User: A tyrosine at the very tip of the chain marks one edge of this site on an HxlR-like helix-turn-helix protein from Chryseobacterium. How does the minibinder meet it?

Target: MTIKNTNDNLHSLQKFLKLFSGKLRAEIFLLAIKSSLRFNSLLREIEGANKQSLAIALKDLTKAKILQKVTIKSKPLHIEYYLSEKGKLLIPLFEKLEEILVKGKY

Starting binder: SEELKEKLKALAKRMKKMGKEFIKRANEYEEKYDEMKKEGASEEEKKKNIKEMFRFISEFLKRFFIVLKEMDEIEEELEEEEELAFLFNN

Structure prediction before any mutation:
Amino acid sequence: MTIKNTNDNLHSLQKFLKLFSGKLRAEIFLLAIKSSLRFNSLLREIEGANKQSLAIALKDLTKAKILQKVTIKSKPLHIEYYLSEKGKLLIPLFEKLEEILVKGKY
Amino acid sequence: SEELKEKLKALAKRMKKMGKEFIKRANEYEEKYDEMKKEGASEEEKKKNIKEMFRFISEFLKRFFIVLKEMDEIEEELEEEEELAFLFNN
């Protein structure tokens, strides 16, 4: 099924670009390289972040298996987000693309 | 299964190698651009180098996402196997 496989590949490419297209998602990824993340810490650290956009970004990155969501304990609720092993494989690619697209002379 | 875990390890290794090759080739395009600037190359030649770099990036991302998709499919199979094993053991 060539048409279906072609559409699946295009959607995957679009999803990757979308994951890194927003300032918020890119900043979440960069912070995740350095340490585990908590929702309220991200809300304070990322300029322009609000609860809705941050929740959507974290959900999208977790669904794409770039982040892992871990419940540390339930009472009081303590959730952390970690860069997954798949997310770690993306680090060199993300850093080089950022260098070319954001910091480059082009 | 152990076969799926070995396939996942192989894909991860392939992605690391692809990432290293990407960095090397992207650096080569950037270095060539810098050399062109020093030697006073025409704007047309510099634009062509940049266009080739972005075409390379686009082609690389297509191949990279094919591997990512295969990796996702294997991860889903492993998760399903673990769920079934949990149910049969509990």

Advisor: Binder Tyr33, Ile50 and Met53 gather around that residue, target Tyr106. The binder's two helices also cover a hydrophobic stretch formed by target Leu13, Phe16, Leu89, Leu90, Leu93 and Ile100, and make salt bridges to nearby lysines. All structures and binding changes here are computed, not measured. Each variant alters the template, meaning the best binder so far.

User: What happens to binding when the binder carries p.Lys16Tyr and p.Phe60Tyr?

Advisor: Binding is predicted to deteriorate. In the template, Lys16 on the first helix rests against target Leu89, and Phe60 on the second against target Leu93. The variant cannot be placed reliably, so its contacts are unknown, and either tyrosine could be responsible.

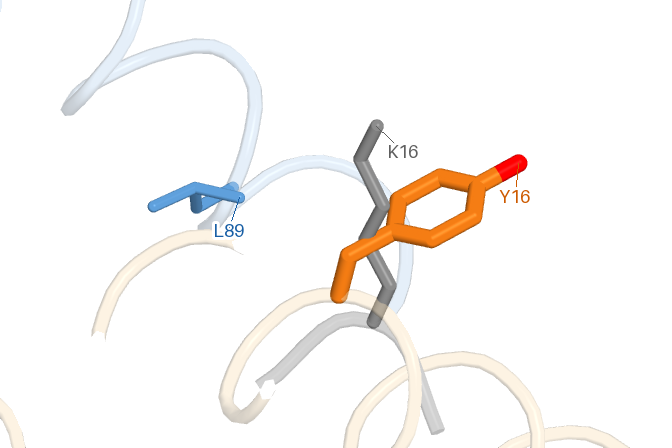
Position 16 with p.Lys16Tyr beside target Leu89, showing the old side chain in gray, the new in orange and the target in blue. In every panel, a dashed line is a polar contact in that particular model; the discussion ignores those that don't recur across predictions.

User: Do p.Phe60Arg and p.Phe65His favour binding or disfavour it?

Advisor: Neither, the prediction suggests. Phe60 gives up target Leu93 and Phe65 gives up target Phe16, and neither replacement finds a lasting partner. Binder Leu68 takes over target Leu90 from Phe64, which may compensate a little. The pair is not kept.

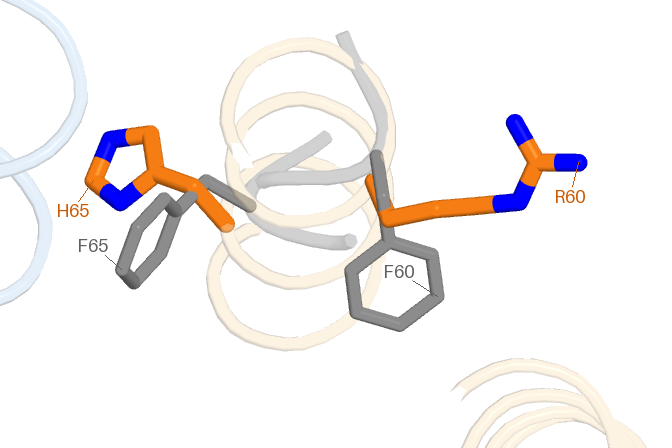
The p.Phe60Arg and p.Phe65His substitutions, with the old binder overlaid on the new pose and no target residue near enough to draw.

User: Do p.Lys37Glu and p.Glu79Tyr reduce affinity?

Advisor: No, predicted affinity seems steady, and the template stands. Position 37 has no regular target contact either way. Tyr79 forfeits the salt bridge from Glu79 to target Lys65, suggesting that this outlying charge pair contributes little.

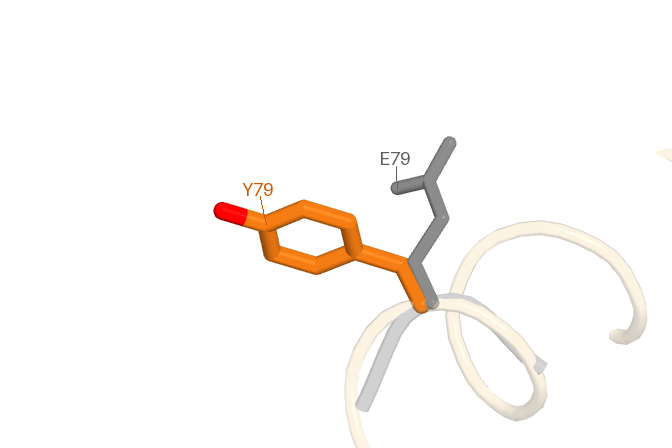
The p.Glu79Tyr substitution, with the old binder overlaid on the new pose and no target residue in range.

User: What happens with p.Phe60Tyr alone?

Advisor: Modelled binding deteriorates, and the pose becomes uncertain. A hydroxyl may fit poorly where Phe60 meets target Leu93. Since the variant with flexible Arg60 holds level, the trouble could be specific to a rigid, lengthened ring, not to polarity in general.

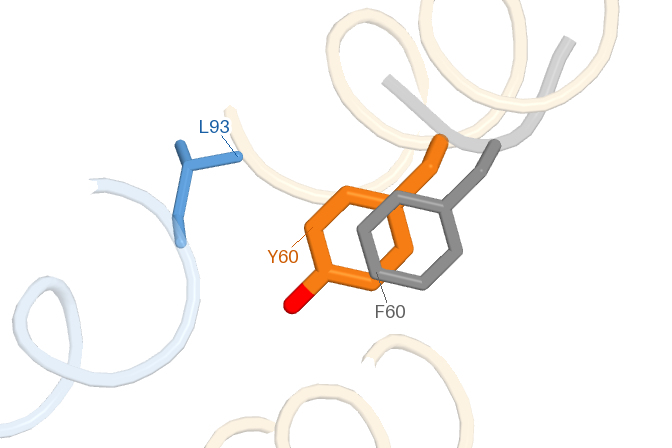
The p.Phe60Tyr substitution next to target Leu93.

User: Does p.Glu30Tyr favour binding or disfavour it?

Advisor: It strongly disfavours predicted binding. Glu30, on the first helix, pairs with target Lys96 while lying near the like charge of target Glu99. Tyrosine removes both charge interactions and adds a bulky ring. With no dependable pose, lost charge and poor fit are both possible causes.

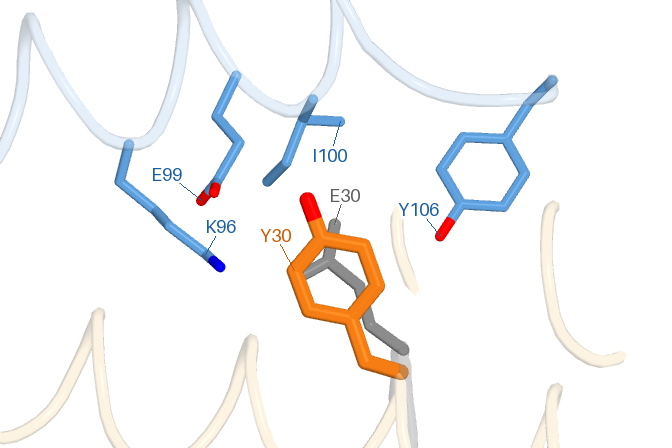
The p.Glu30Tyr variant overlaid on the earlier pose, with target Lys96, Glu99, Ile100 and Tyr106.

User: Do p.Asp34Asn and p.Phe54Met reduce affinity?

Advisor: Yes, computed affinity decreases. Asp34 forms a salt bridge with target Lys105, and Phe54 lies against target Ile100 and Leu101. The variant lacks both that charge and that ring, and either loss might matter, but its placement is too doubtful to say.

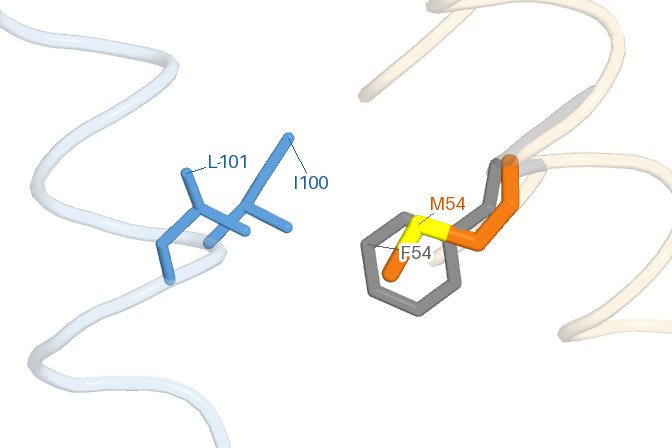
The variant containing p.Phe54Met overlaid on the earlier pose, with target Ile100 and Leu101.

User: What happens when the binder carries p.Met15Leu and p.Ser58Ile?

Advisor: Binding is predicted to improve, and this becomes the template. Leu15 meets target Leu89 as methionine does, while position 58 stays clear of the target. Binder Ile66 gains target Asn9, though Ile57 loses target Ile100 and Leu61 loses target Phe16. The helices may settle a little differently, but neither substitution can be credited alone.

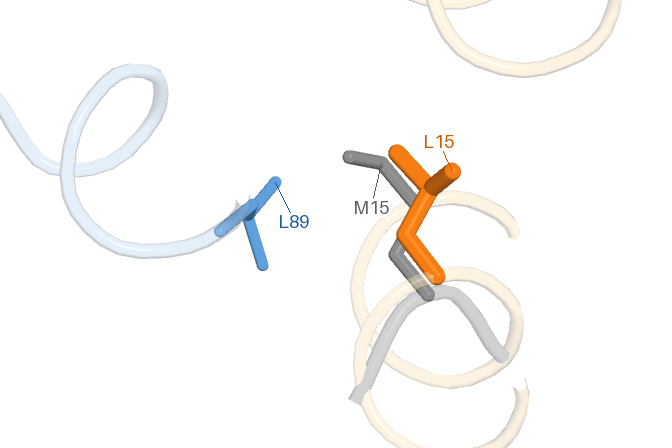
The p.Met15Leu substitution beside target Leu89.

User: Do p.Ile66Val and p.Lys69Ser favour binding or disfavour it?

Advisor: They favour it in the prediction, and both are carried forward. On the second helix, Val66 keeps the contact with target Asn9. Where Lys69 only leans on target Ser12, Ser69 makes a hydrogen bond to it. Shorter side chains plausibly suit this polar patch, though their separate effects are unknown.

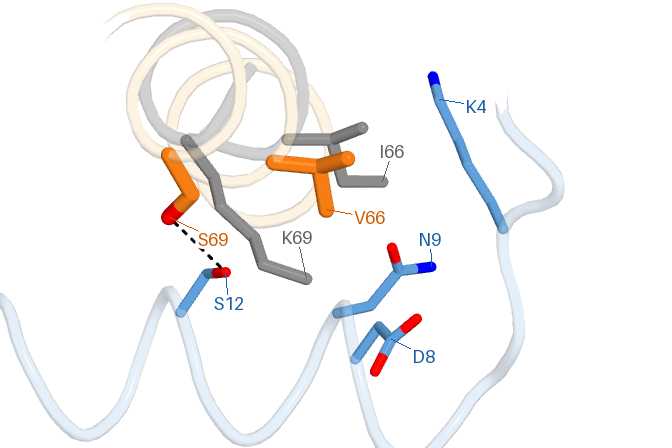
The p.Ile66Val and p.Lys69Ser substitutions with target Lys4, Asp8, Asn9 and Ser12.

User: Does p.Leu61Phe reduce affinity?

Advisor: Yes, predicted affinity falls sharply. Leu61, midway along the second helix, touches target Leu93, and the phenylalanine adds target Leu97. However, binder Phe65 loses target Leu93 and Met71 loses target Lys86. The larger ring seems to gain its contact by pushing its neighbours off the surface.

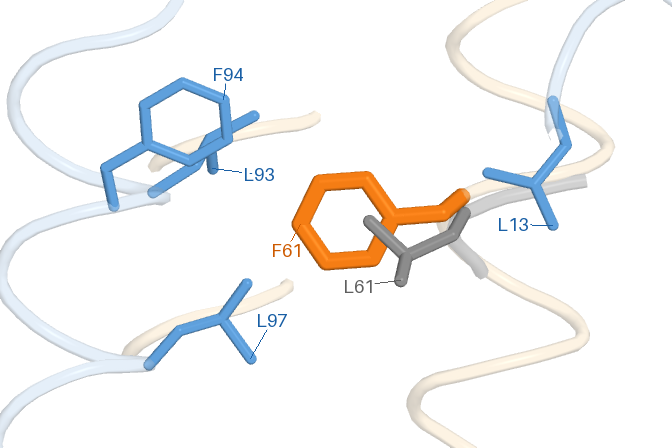
The p.Leu61Phe substitution among target Leu13, Leu93, Phe94 and Leu97.

User: What happens with p.Asn27Asp and p.Ile50Asn?

Advisor: Binding is expected to deteriorate greatly. Asp27 turns a hydrogen bond to target Lys96 into a salt bridge, but Asn50 leaves target Tyr106 and only grazes Lys105. Binder Ile23 also loses target Lys96, and Glu30 its hydrogen bond to target Tyr106, while Leu61 gains target Leu13. Poorer nonpolar cover for the tyrosine is one possible cause.

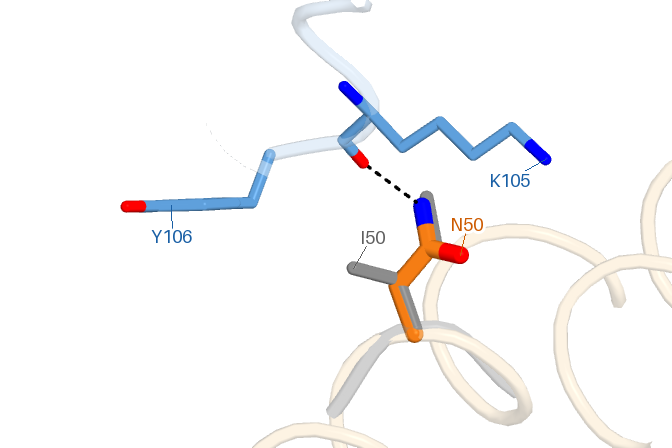
The p.Ile50Asn substitution near target Lys105 and Tyr106.

User: Does p.Leu8Lys favour binding or disfavour it?

Advisor: It favours modelled binding and joins the template. Neither side chain, early in the first helix, makes a persistent target contact, so the interface offers no direct explanation. Lysine may simply suit that part of the binder better.

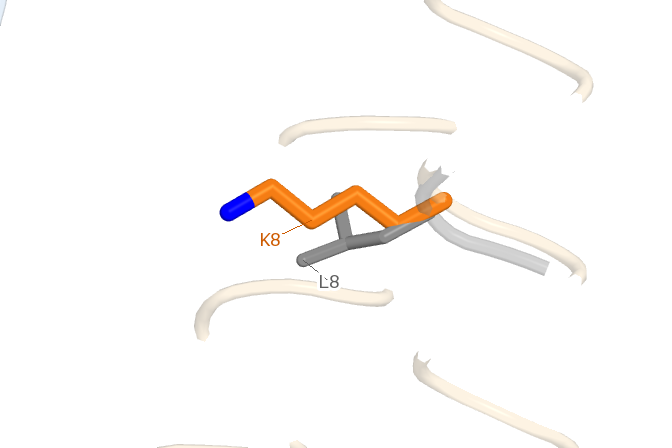
The p.Leu8Lys substitution, with no target residue close enough to show.

User: Do p.Glu30Met and p.Met71Phe reduce affinity?

Advisor: No, computed affinity seems steady, so neither is adopted. Met30 trades the salt bridge to target Lys96 for packing against target Glu99, Ile100 and Tyr106. Phe71 keeps target Lys86 and Leu89 and adds Glu85, which also comes near binder Glu75 and pairs with binder Lys8. The bridge from position 30 thus appears replaceable, at least in this combination.

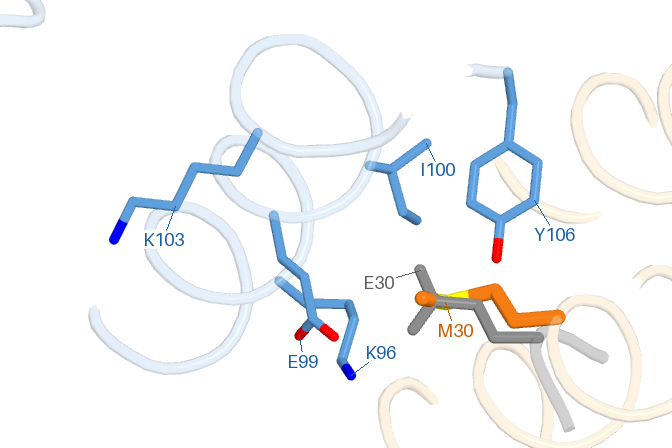
The p.Glu30Met substitution with target Lys96, Glu99, Ile100, Lys103 and Tyr106.

User: What happens when p.Glu30Met comes with p.Leu61Phe?

Advisor: Predicted binding deteriorates severely. Met30 again loses the salt bridge, now reaching only target Glu99. Phe61 exchanges target Leu13 for Leu97, while binder Phe22, Phe65 and Met71 lose target Leu97, Leu93 and Leu89 respectively. Phe61 is the likelier cause, given its effect alone.

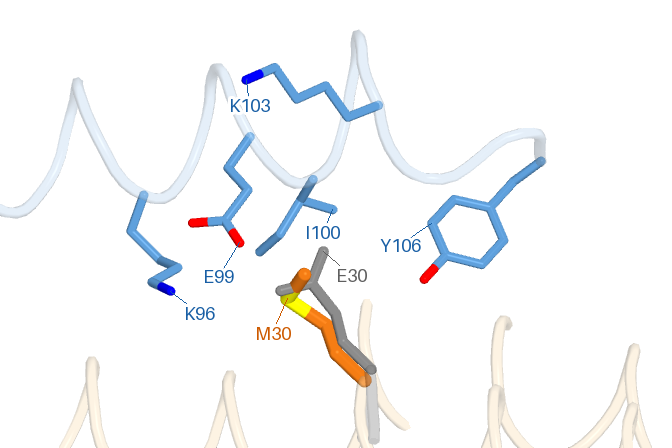
Position 30 with p.Glu30Met, near target Lys96, Glu99, Ile100, Lys103 and Tyr106.

User: Do p.Ile50Asn and p.Leu61Phe favour binding or disfavour it?

Advisor: They heavily disfavour it in the prediction. Asn50 stays against target Tyr106 this time, but Phe61 again shifts from target Leu13 to Leu97, and binder Phe22, Phe65 and Met71 shed the same contacts. That repetition points to crowding at position 61 and leaves the cost of Asn50 unresolved.

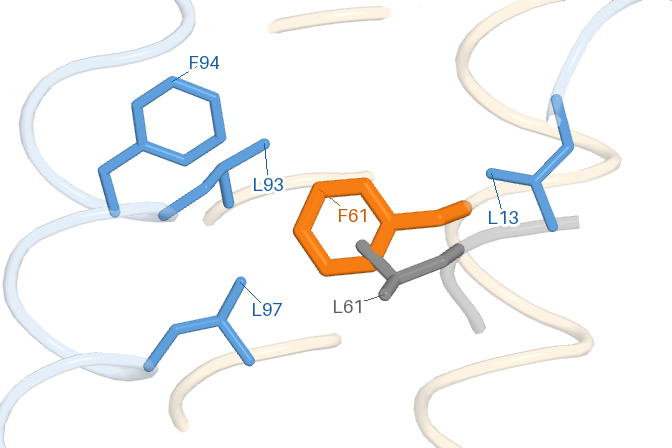
Position 61 with p.Leu61Phe, surrounded by target Leu13, Leu93, Phe94 and Leu97.

User: Do p.Ala26Leu and p.Phe65Glu reduce affinity?

Advisor: Yes, modelled affinity drops steeply. Phe65 by now spans target Ser12, Leu13, Phe16, Leu90 and Leu93, whereas Glu65 merely brushes Ser12 and Lys15. Leu26 adds target Ile100 to Lys96, but binder Phe22, Leu61 and Val66 lose target Lys96, Leu93 and Asn9 respectively, even as Leu61 regains target Phe16. A charge probably suits this hydrophobic patch worse than the earlier His65, although the bulk of Leu26 may contribute.

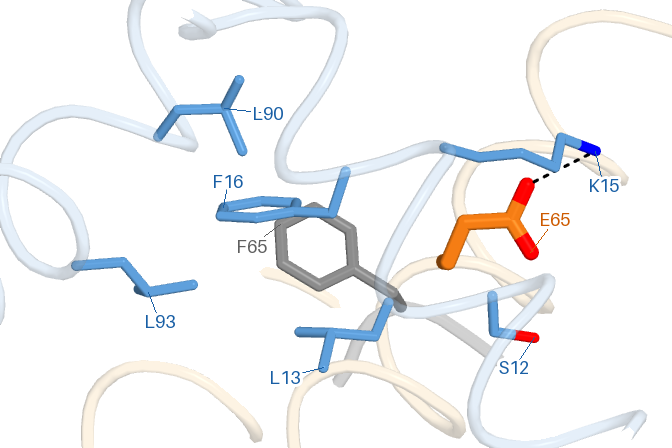
The p.Phe65Glu substitution with target Ser12, Leu13, Lys15, Phe16, Leu90 and Leu93.

User: What happens with p.Ala12Thr and p.Lys37Glu?

Advisor: Binding is predicted to stay level, and the template is unchanged. Position 12 only skims target Leu89 with either side chain, and position 37 remains out of contact. Binder Tyr33 picks up target Lys105 without evident benefit.

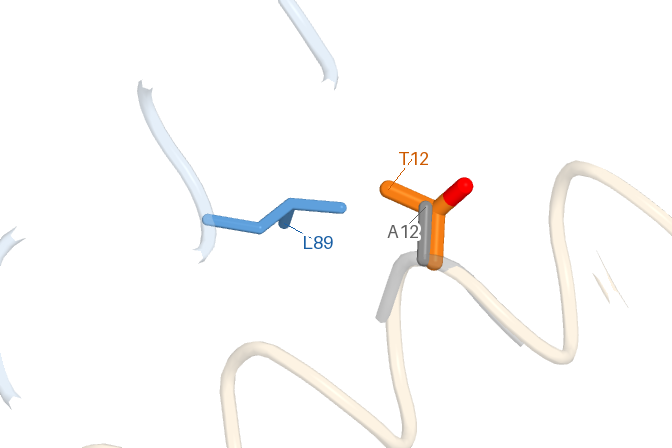
The p.Ala12Thr substitution near target Leu89.

User: Does p.Lys62Trp favour binding or disfavour it?

Advisor: It disfavours computed binding by a wide margin. Lys62, on the second helix, lightly touches target Asn9 and Leu13, and tryptophan presses against Asn9. The contacts hardly explain so large a loss, though the ring might crowd the start of the target chain.

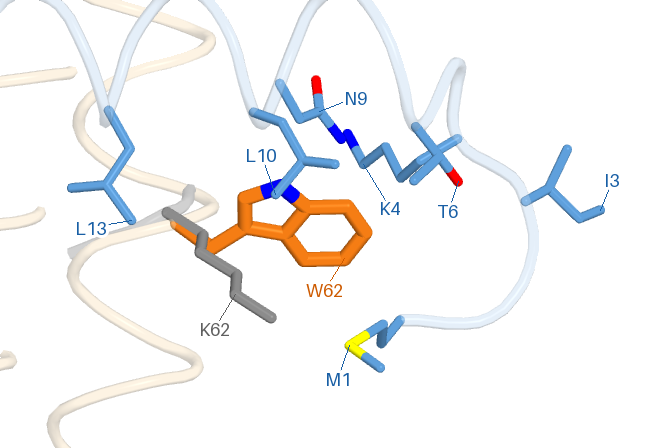
The p.Lys62Trp substitution with target Met1, Ile3, Lys4, Thr6, Asn9, Leu10 and Leu13.

User: Do p.Ala12Gly and p.Ala26Ser reduce affinity?

Advisor: No, predicted affinity holds, and the pair is set aside. Gly12 remains at the fringe of target Leu89, Ser26 keeps alanine's contact with target Lys96, and binder Phe64 gains target Leu89. Both positions seem to accept another small residue.

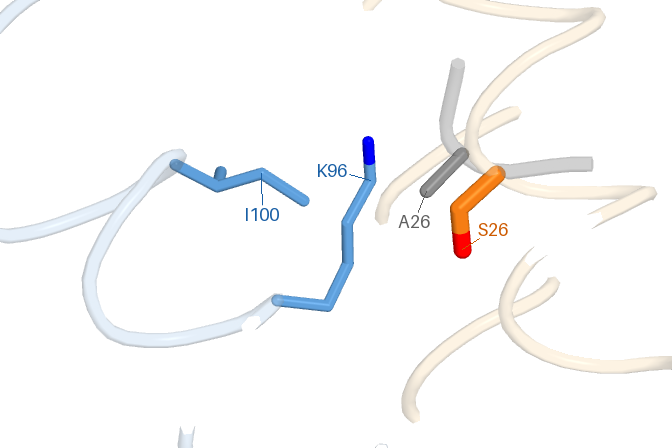
The p.Ala26Ser substitution beside target Lys96 and Ile100.

User: What happens with p.Leu15Met and p.Leu61Arg?

Advisor: Binding is expected to deteriorate badly, and the binder adopts a different pose. Position 15 moves from target Leu89 to Ile100 and Tyr106. Arg61 leaves target Leu13, lies along Leu89 and Leu93, and hydrogen-bonds to the Leu89 backbone. Since the starting binder also has Met15, a long charged side chain among the target's leucines is the likelier cause.

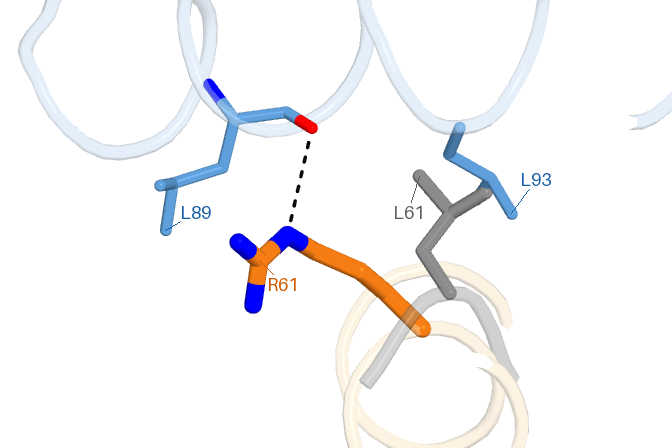
The p.Leu61Arg substitution with target Leu89 and Leu93, the old binder overlaid on the new pose.

User: Which design is best overall, and what does this target want?

Advisor: The best carries p.Leu8Lys, p.Met15Leu, p.Ser58Ile, p.Ile66Val and p.Lys69Ser. It is predicted to bind far better than the start, with a confidently modelled interface.

Final binder: SEELKEKKKALAKRLKKMGKEFIKRANEYEEKYDEMKKEGASEEEKKKNIKEMFRFIIEFLKRFFVVLSEMDEIEEELEEEEELAFLFNN

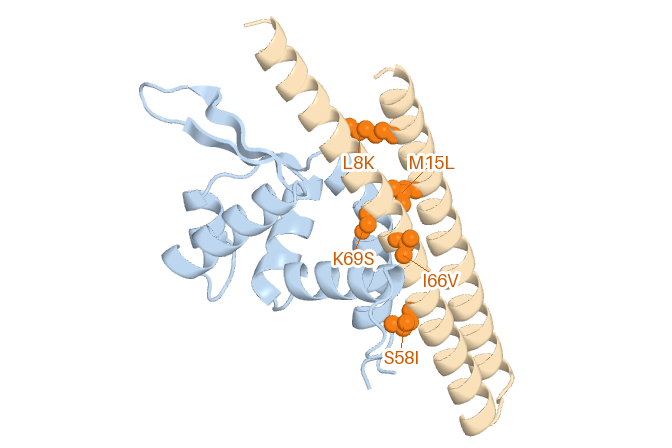
The whole final complex, with the target pale blue, the binder pale orange and side chains that differ from the start as orange spheres.

The predictions favour a close-fitting hydrophobic centre, with binder Phe22, Phe60, Leu61, Phe64 and Phe65 around target Leu93. Leucine is the preferred size at 61, and Leu15 and Met71 cover target Leu89. Toward the target's tip, they favour keeping Tyr33, Ile50, Met53 and Phe54 over target Ile100 and Tyr106.

At the polar edges, the favoured design has a small residue at 26, Asn27 and Glu30 facing target Lys96, and Asp72 facing target Lys86. Compact Val66 and hydrogen-bonding Ser69 meet target Asn9 and Ser12. Positions 12, 37 and 79 appear tolerant, while lysine is preferred at 8.

The clearest things to avoid are tyrosine at 30 or 60, phenylalanine at 61 and tryptophan at 62. Arg61, Glu65 and Asn50 are also suspect, though each appears only alongside another substitution. On this surface, the predictions favour preserving the existing fit over adding bulk to reach another contact.